These notes follow one small designed protein, a minibinder of 88 residues, as its residues are replaced and each new version is compared with the best so far. The target is a DUF427 domain-containing protein from Actinomycetes; the sequence used may be a single domain of it. Structures and outcomes alike are computed by a structural model: plausible, but not tested in the laboratory.

Target sequence: MDALRSHRHVRIELDDVLLAETECPVLLFETGLPTRYYIDRTDIDFSHLKPSPTQTICPYKGITSGYWSVEIGERLHPDLAWTYRHPTISVVEIAGMVAFYNEKLDIYVDQALLSRPSTHFG

Starting design: GNFYLKMTKKQVIEWAKEKIKQLPSDAQKYLEKKDYFKKKNLSKEELELYNFYKYAYSMYVRMKNILKLLKEQKSSDDTEFKVFFGDP

A model of the two together, with the target as the first chain:
């Protein structure tokens, strides 16, 4: 499990609505999992994000300190984003940053739309 | 979506405590030998042993962090969590 500071341009959208855009993401690589793009809160449009009481534990990263659902028009997309305020020290780079589910929204890296990850491998 | 387990706060605490009990010998070996293992030209056996101790130490630190965070929460022992191995 590796966290890398990057200068790639990352833009995150759902239904053509911009949610986040940054030139300084942290890329989190976990074996067998899609790359997660952690984004500084200052680069996120929280007007579309609704706080959620969901809390999850990853034995490798720690306990999430927040989740957000995405609301676009009248549709609520539950629990699409999360954050770790106090991750394990080995991935301290992600502390307080926000990641989004690649599987459920559109992520552009250097203007190229990423393929949504398959859930088949699990 | 990945599979997850539903666990109460009490269950996660006991799981973390049990993991901490299983790891202390190997985690301690990492702390004692880490500078030796940073030498160039480790044998294959030395490299495998280093990676084993490093993994044990990493898991020990992770379990200690989870336990600390749960003990600091003012939630009840019956609070439920989704536990994912990997994501989110």
């Amino acid at each position: 499990m590796d966290a890398l500071r990057s200068h790639r341009h990352v833009r995150i959208e759902l239904d053509d609505v911009l949610l986040a855009e940054t030139e300084c993401p942290v890329l989190l690589f976990e074996t067998g999992l899609p790359t997660r793009y952690y984004i500084d809160r200052t680069d996120i449009d929280f007007s579309h994000l609704k706080p959620s009481p969901t809390q999850t534990i990853c034995p490798y990263k720690g306990i999430t300190s927040g989740y957000w659902s995405v609301e676009i028009g009248e549709r609520l997309h539950p629990d699409l984003a999360w954050t770790y305020r106090h991750p394990t020290i080995s991935v301290v780079e992600i502390a307080g940053m926000v990641a989004f589910y690649n599987e459920k929204l559109d992520i552009y890296v250097d203007q190229a739309l990423l393929s949504r990850p398959s859930t088949h491998f699990g | 979506g990945n599979f997850y387990l539903k666990m109460t706060k009490k269950q996660v605490i006991e799981w973390a405590k049990e993991k901490i009990k299983q790891l202390p010998s190997d985690a301690q070996k990492y702390l004692e030998k880490k500078d030796y293992f940073k030498k160039k030209n480790l044998s294959k056996e030395e490299l495998e042993l280093y990676n084993f101790y490093k993994y044990a130490y990493s898991m020990y630190v992770r379990m200690k962090n989870i336990l600390k965070l749960l003990k600091e929460q003012k939630s009840s022992d019956d609070t439920e969590f989704k536990v994912f191995f990997g994501d989110p």

The starting design sits on the target in two ways. Two helices cover a greasy patch: V12 and W15 from the first, and M59, M63, I66, L69 and L70 from the second, lie against the target's I57, P59, Y60, I63 and H86. R62 and N65 add hydrogen bonds to the backbone of the target's Y60 and H86. Beside the helices, the binder's last strand (F81 to F85) pairs backbone to backbone with the target strand at I57. At the tail, D87 forms a salt bridge with the target's R36 but also sits near its E30, a like charge, while P88 rests on the target's W82.

For each replacement, try to guess the outcome before reading on.

### Round 1: N65H

N65H, on the second helix, is expected to enhance affinity, and it is carried forward. N65 makes a hydrogen bond to the backbone of the target's H86. H65 keeps that bond, adds one to the backbone of P87, and lies against P87 and T88. A likely reason is that histidine can hydrogen-bond as asparagine does, while its larger ring covers more surface.

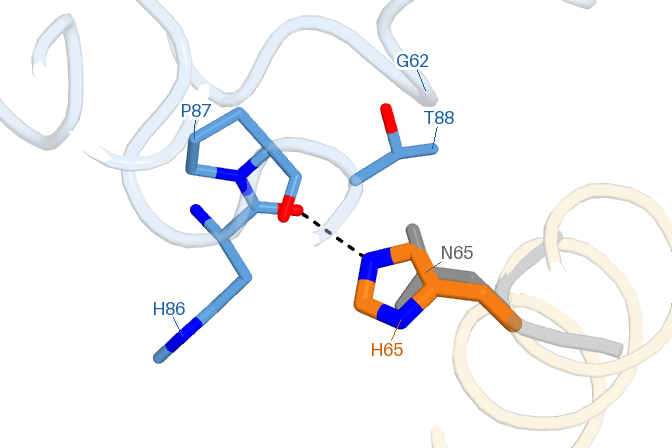
Close-up of N65H, old side chain gray, new one orange, and the target's G62, H86, P87 and T88 blue. Dashes in these pictures mark polar contacts in a single prediction; only those that persist from model to model count as bonds in the text.

### Round 2: L70Y with K82R

L70Y and K82R enter together, and the modelled interface deteriorates badly, so the current lead stays. L70 sits against the target's I63; K82 pairs through its backbone with Q55 and I57. The model finds no reliable placement for the new version. Tyrosine brings a polar hydroxyl to a greasy contact, which may be the problem, but this round cannot separate the two replacements.

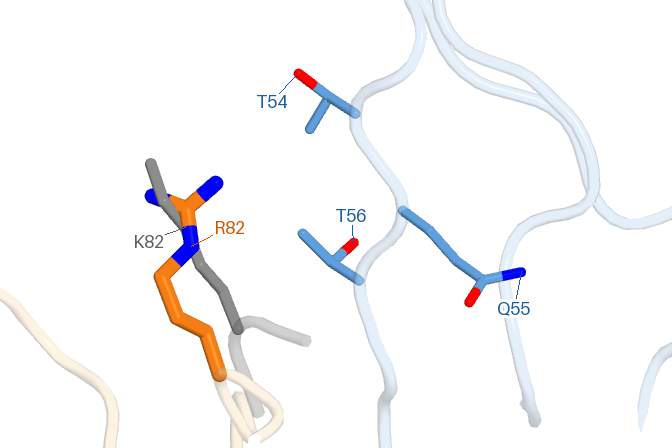
Close-up of K82R with the target's T54, Q55 and T56.

### Round 3: M63Q

On its own, M63Q is expected to reduce affinity, and it is not kept. M63 rests on the target's P59, whereas Q63 only grazes it. Elsewhere, K82 loses its backbone bond to Q55, and the binder's D87 comes close to the target's E103, another acid. Glutamine's polar end is probably a poorer partner for proline than methionine's greasy one.

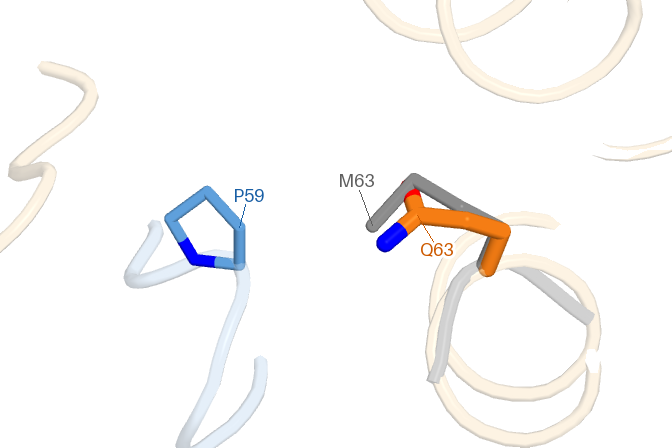
Close-up of M63Q with the target's P59.

### Round 4: F81I with K82F

With F81I and K82F made together, predicted affinity falls steeply; the current lead is unchanged. Yet I81 still touches the target's Q55 and I57 and adds T56, and F82 keeps the strand pairing and also reaches T56. The one listed loss is H65's contact with P87. These contacts do not explain so large a drop.

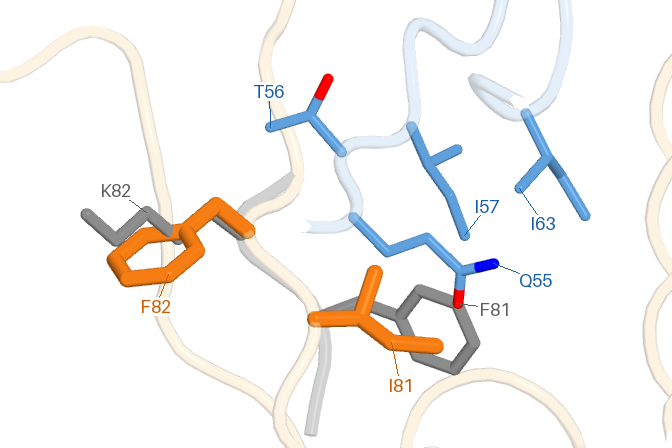
Close-up of F81I and K82F with the target's Q55, T56, I57 and I63.

### Round 5: F81Y with P88V

F81Y and P88V come as a pair, and the modelled interface deteriorates severely. Neither is kept. F81 lies against the target's Q55 and I57; P88 touches W82 and F121, and its backbone bonds to K61 and Y84. The new version has no dependable placement. A hydroxyl beside I57 may be unwelcome, but the share of each replacement is unknown.

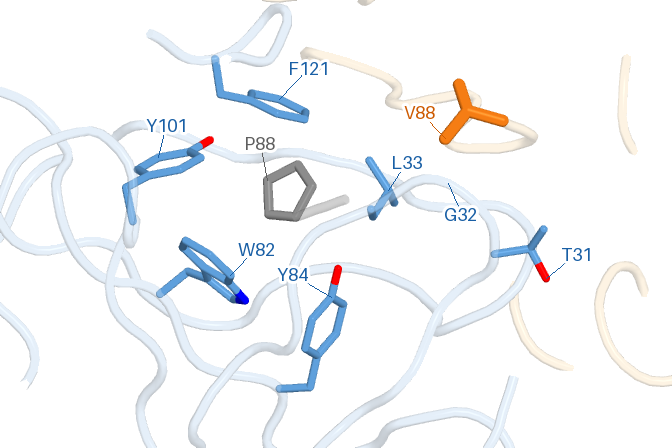
Close-up of P88V, laid onto the earlier design's pose, with the target's T31, G32, L33, W82, Y84, Y101 and F121.

### Round 6: L70V with F81V

Here two greasy residues become valine, L70V and F81V, and affinity is expected to drop sharply. The current lead stands. L70 covers the target's I63, and F81 covers Q55 and I57; afterwards the model cannot place the binder with confidence. Both new side chains are still greasy but smaller, so they probably fill less of the space.

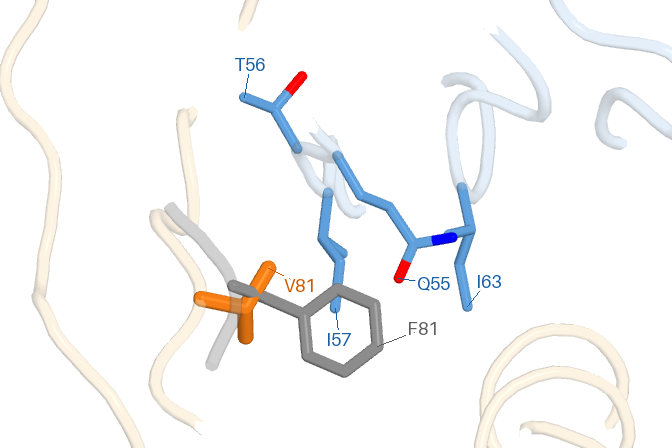
Close-up of F81V with the target's Q55, T56, I57 and I63.

### Round 7: F3L with L70F

F3L and L70F are tried together, to a heavy predicted loss of affinity, and the current lead remains. F3, in a loop, touches the target's F121, while L70 meets I63. No trustworthy placement emerges. Phenylalanine at position 70 is greasy but bulkier than leucine, so it may not fit; the change at F3 could matter as well.

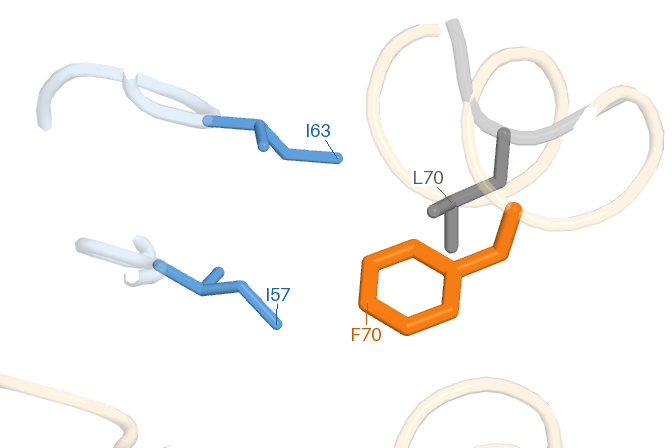
Close-up of L70F with the target's I57 and I63.

### Round 8: R62F

R62F, a single replacement, makes the modelled interface far worse, and it is dropped. R62 bonds to the backbone of the target's Y60 and to S90, and it lies along Y60 and T88. With F62 the model loses its confident placement. Phenylalanine's side chain has neither the charge nor the hydrogen-bonding groups of arginine, which likely accounts for much of the loss.

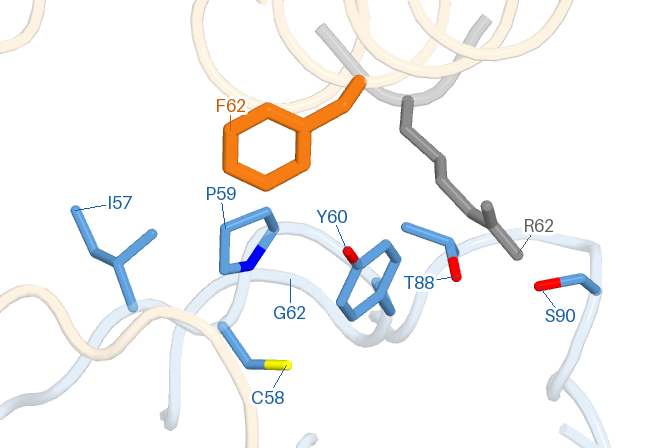
Close-up of R62F with the target's I57, C58, P59, Y60, G62, T88 and S90.

### Round 9: V12T

V12T, alone on the first helix, is expected to reduce affinity, though not drastically. The current lead keeps its valine. Both V12 and T12 lie against the target's I57, so the contact list itself shows no difference. Threonine is close to valine in size but carries a hydroxyl, and that polarity beside isoleucine is a plausible cost.

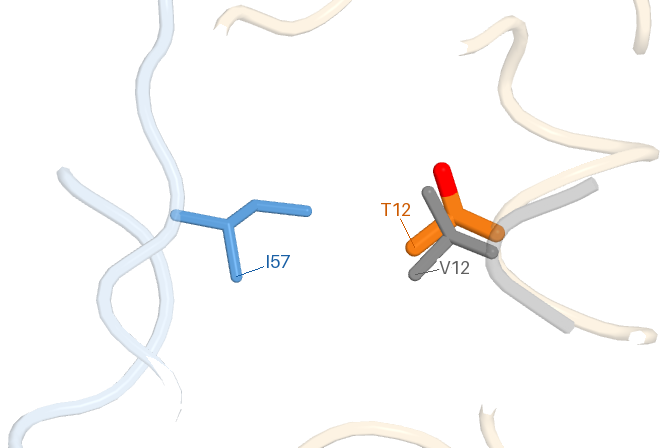
Close-up of V12T with the target's I57.

### Round 10: N2P with K82R

N2P joins K82R, and the modelled interface improves; both are carried forward. Position 2 has no lasting contact with the target before or after. R82 keeps the backbone pairing with Q55 and I57 and now also touches T56, while F81 gains I63. Arginine keeps lysine's positive charge and has a larger head group, which may help. Since K82R also appears in round 2, L70Y becomes the likelier culprit there.

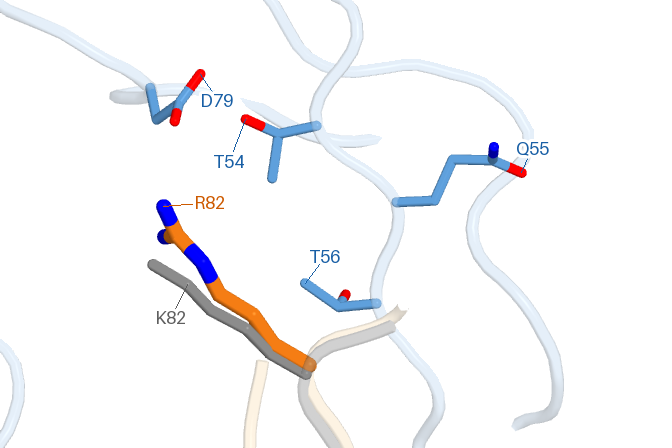
Close-up of K82R with the target's T54, Q55, T56 and D79.

### Round 11: V12A with D87G

V12A and D87G together are expected to enhance affinity, and this version becomes the current lead. A12 only lightly meets the target's I57. G87 gives up the salt bridge with R36, but also the uneasy closeness to E30. Meanwhile W15 and I66 both gain I57, and M59 gains P59, although M63 loses P59. The smaller side chains may let the helices settle closer, but neither replacement can claim the credit alone.

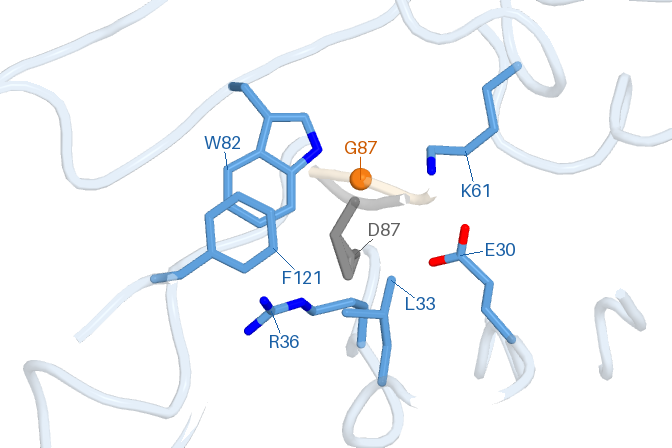
Close-up of D87G with the target's E30, L33, R36, K61, W82 and F121.

### Round 12: K6I with Q73M

For K6I and Q73M, predicted affinity hardly moves, and the current lead is retained. Position 6 has no steady contact with the target in either version. Q73 has a hydrogen bond to the target's Q55; M73 swaps it for a greasy contact with I63. One kind of contact probably offsets the other.

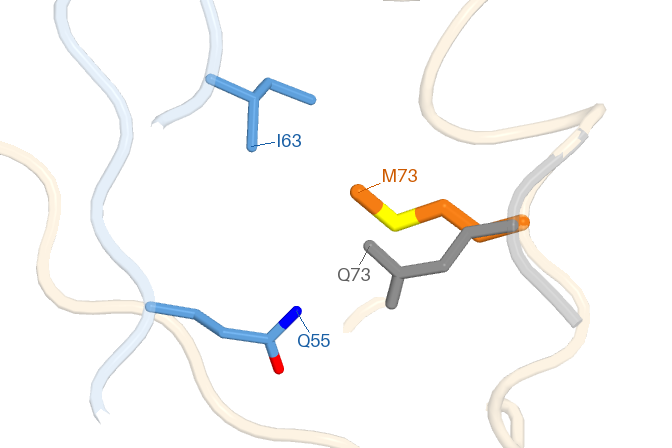
Close-up of Q73M with the target's Q55 and I63.

### Round 13: L23Y with Y55H

L23Y and Y55H leave the modelled interface about as it was, so they are not adopted. L23 does not hold on to the target, and neither does Y23. Y55 brushes the target's Y60, a touch that H55 loses. Positions that contribute so little contact would be expected to tolerate change.

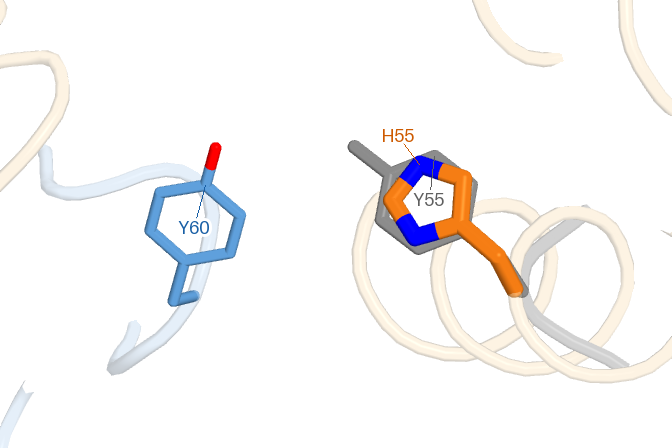
Close-up of Y55H with the target's Y60.

### Round 14: R62V with F81E

R62V and F81E, made together, are expected to reduce affinity greatly. The current lead holds. R62 bonds to the backbone of the target's Y60 and to S90; F81 lies against Q55, I57 and I63. The new version cannot be placed reliably. Valine's side chain cannot make arginine's hydrogen bonds, and glutamate puts a charge among greasy residues, so either could do harm.

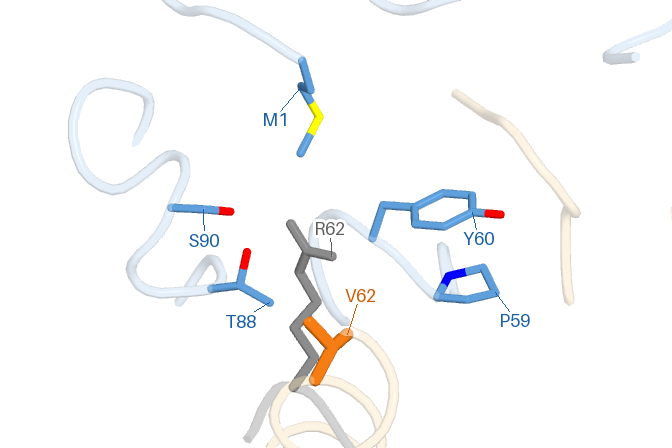
Close-up of R62V with the target's M1, P59, Y60, T88 and S90.

### Round 15: L69F with P88G

Pairing L69F with P88G brings a large deterioration in the modelled interface, and the current lead stays in place. L69 rests on the target's I63 and H86. P88 touches T56, W82 and Y101, and its backbone bonds to K61 and Y84. No confident placement survives. Glycine has no side chain to cover W82 and Y101, a probable loss, though L69F may share the blame.

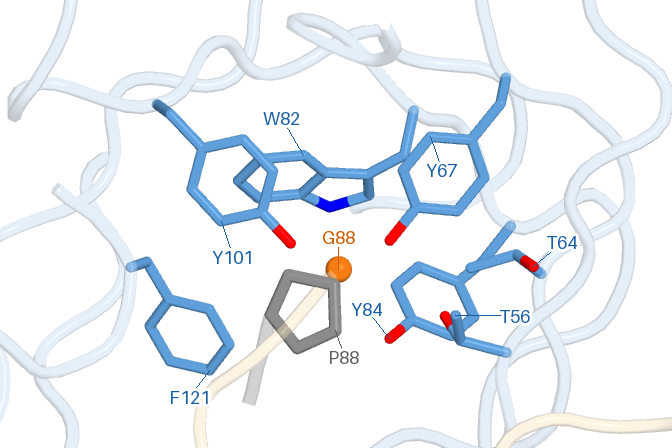
Close-up of P88G with the target's T56, T64, Y67, W82, Y84, Y101 and F121.

### Round 16: I66M with F81G

I66M and F81G go in together, and predicted affinity collapses; neither is carried forward. I66 nestles among the target's I57, P59, G62 and I63, and F81 covers Q55, I57 and I63. The model no longer places the binder securely. Glycine leaves F81's greasy contacts unfilled, which is a likely part of the cause, but I66M is not tested apart.

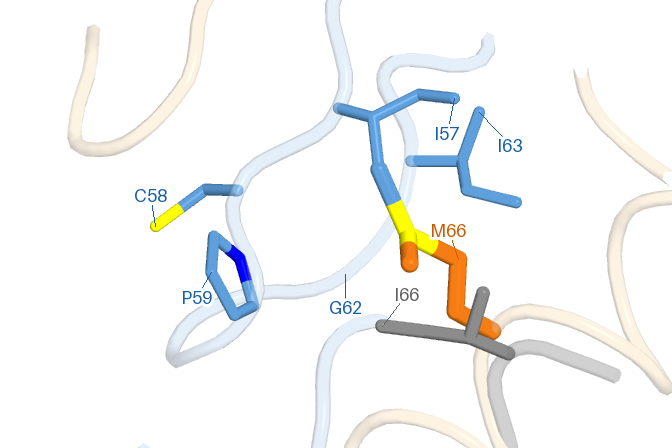
Close-up of I66M with the target's I57, C58, P59, G62 and I63.

### Round 17: N41D with Q73M

With N41D and Q73M, affinity is expected to stay about the same, and the current lead is kept. N41 has no steady contact with the target, nor does D41. As in round 12, M73 trades the hydrogen bond to Q55 for contact with I63. R82 also loses its salt bridge with the target's D79, so the gain and the losses seem to balance.

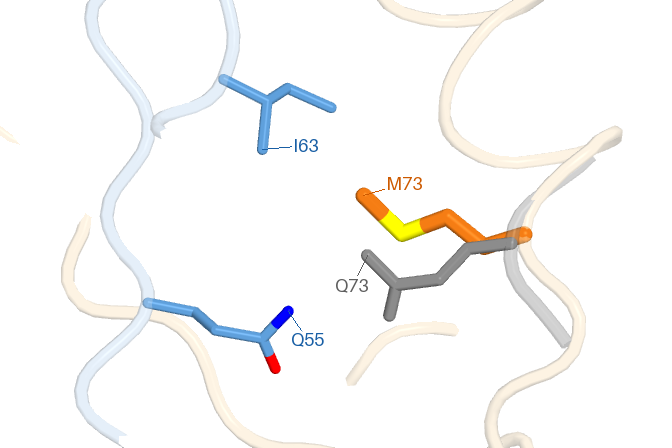
Close-up of Q73M with the target's Q55 and I63.

### The final design

The version from round 11 is the overall best, and its predicted affinity is far better than the starting design's. It carries N2P, V12A, N65H, K82R and D87G.

Final design: GPFYLKMTKKQAIEWAKEKIKQLPSDAQKYLEKKDYFKKKNLSKEELELYNFYKYAYSMYVRMKHILKLLKEQKSSDDTEFRVFFGGP

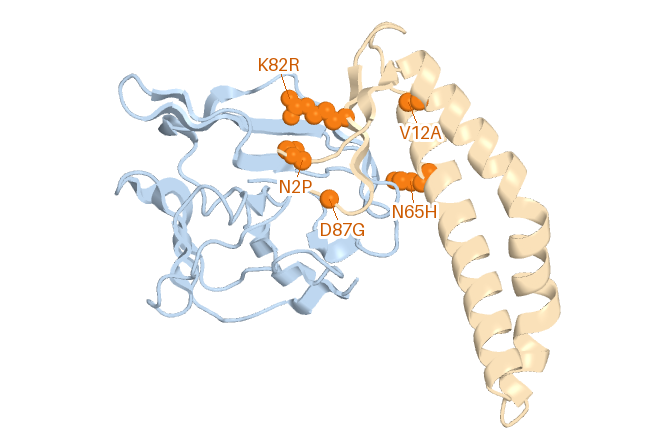
The whole final complex, target pale blue and binder pale orange, with the side chains that differ from the starting design as orange spheres.

### What this target wants from a binder

The predictions favor a greasy helical face over the target's I57, P59 and I63, supplied by W15, M59, I66, L69 and L70. Leucine at 70 looks hard to replace: tyrosine, valine and phenylalanine all accompany large losses, though always alongside another replacement. Position 12 seems to prefer a nonpolar side chain, since threonine alone does worse, while alanine appears in a better version.

Around that patch, polar groups matter. R62 deserves protection: phenylalanine alone is predicted to be very damaging. Histidine at 65 is favored for reaching the backbone of H86 and P87.

On the strand, the predictions favor phenylalanine at 81 and a positive charge at 82, with the backbone pairing to Q55 and I57 intact. Every replacement of F81 goes with a large loss, but none is tried alone. P88 is best left as proline, with the same caution. At 87, glycine is acceptable and the acid seems unnecessary.

What to avoid, then, is polarity against the greasy patch and the loss of R62's hydrogen bonds. Positions 23, 41, 55 and 73 appear tolerant, and so offer little leverage.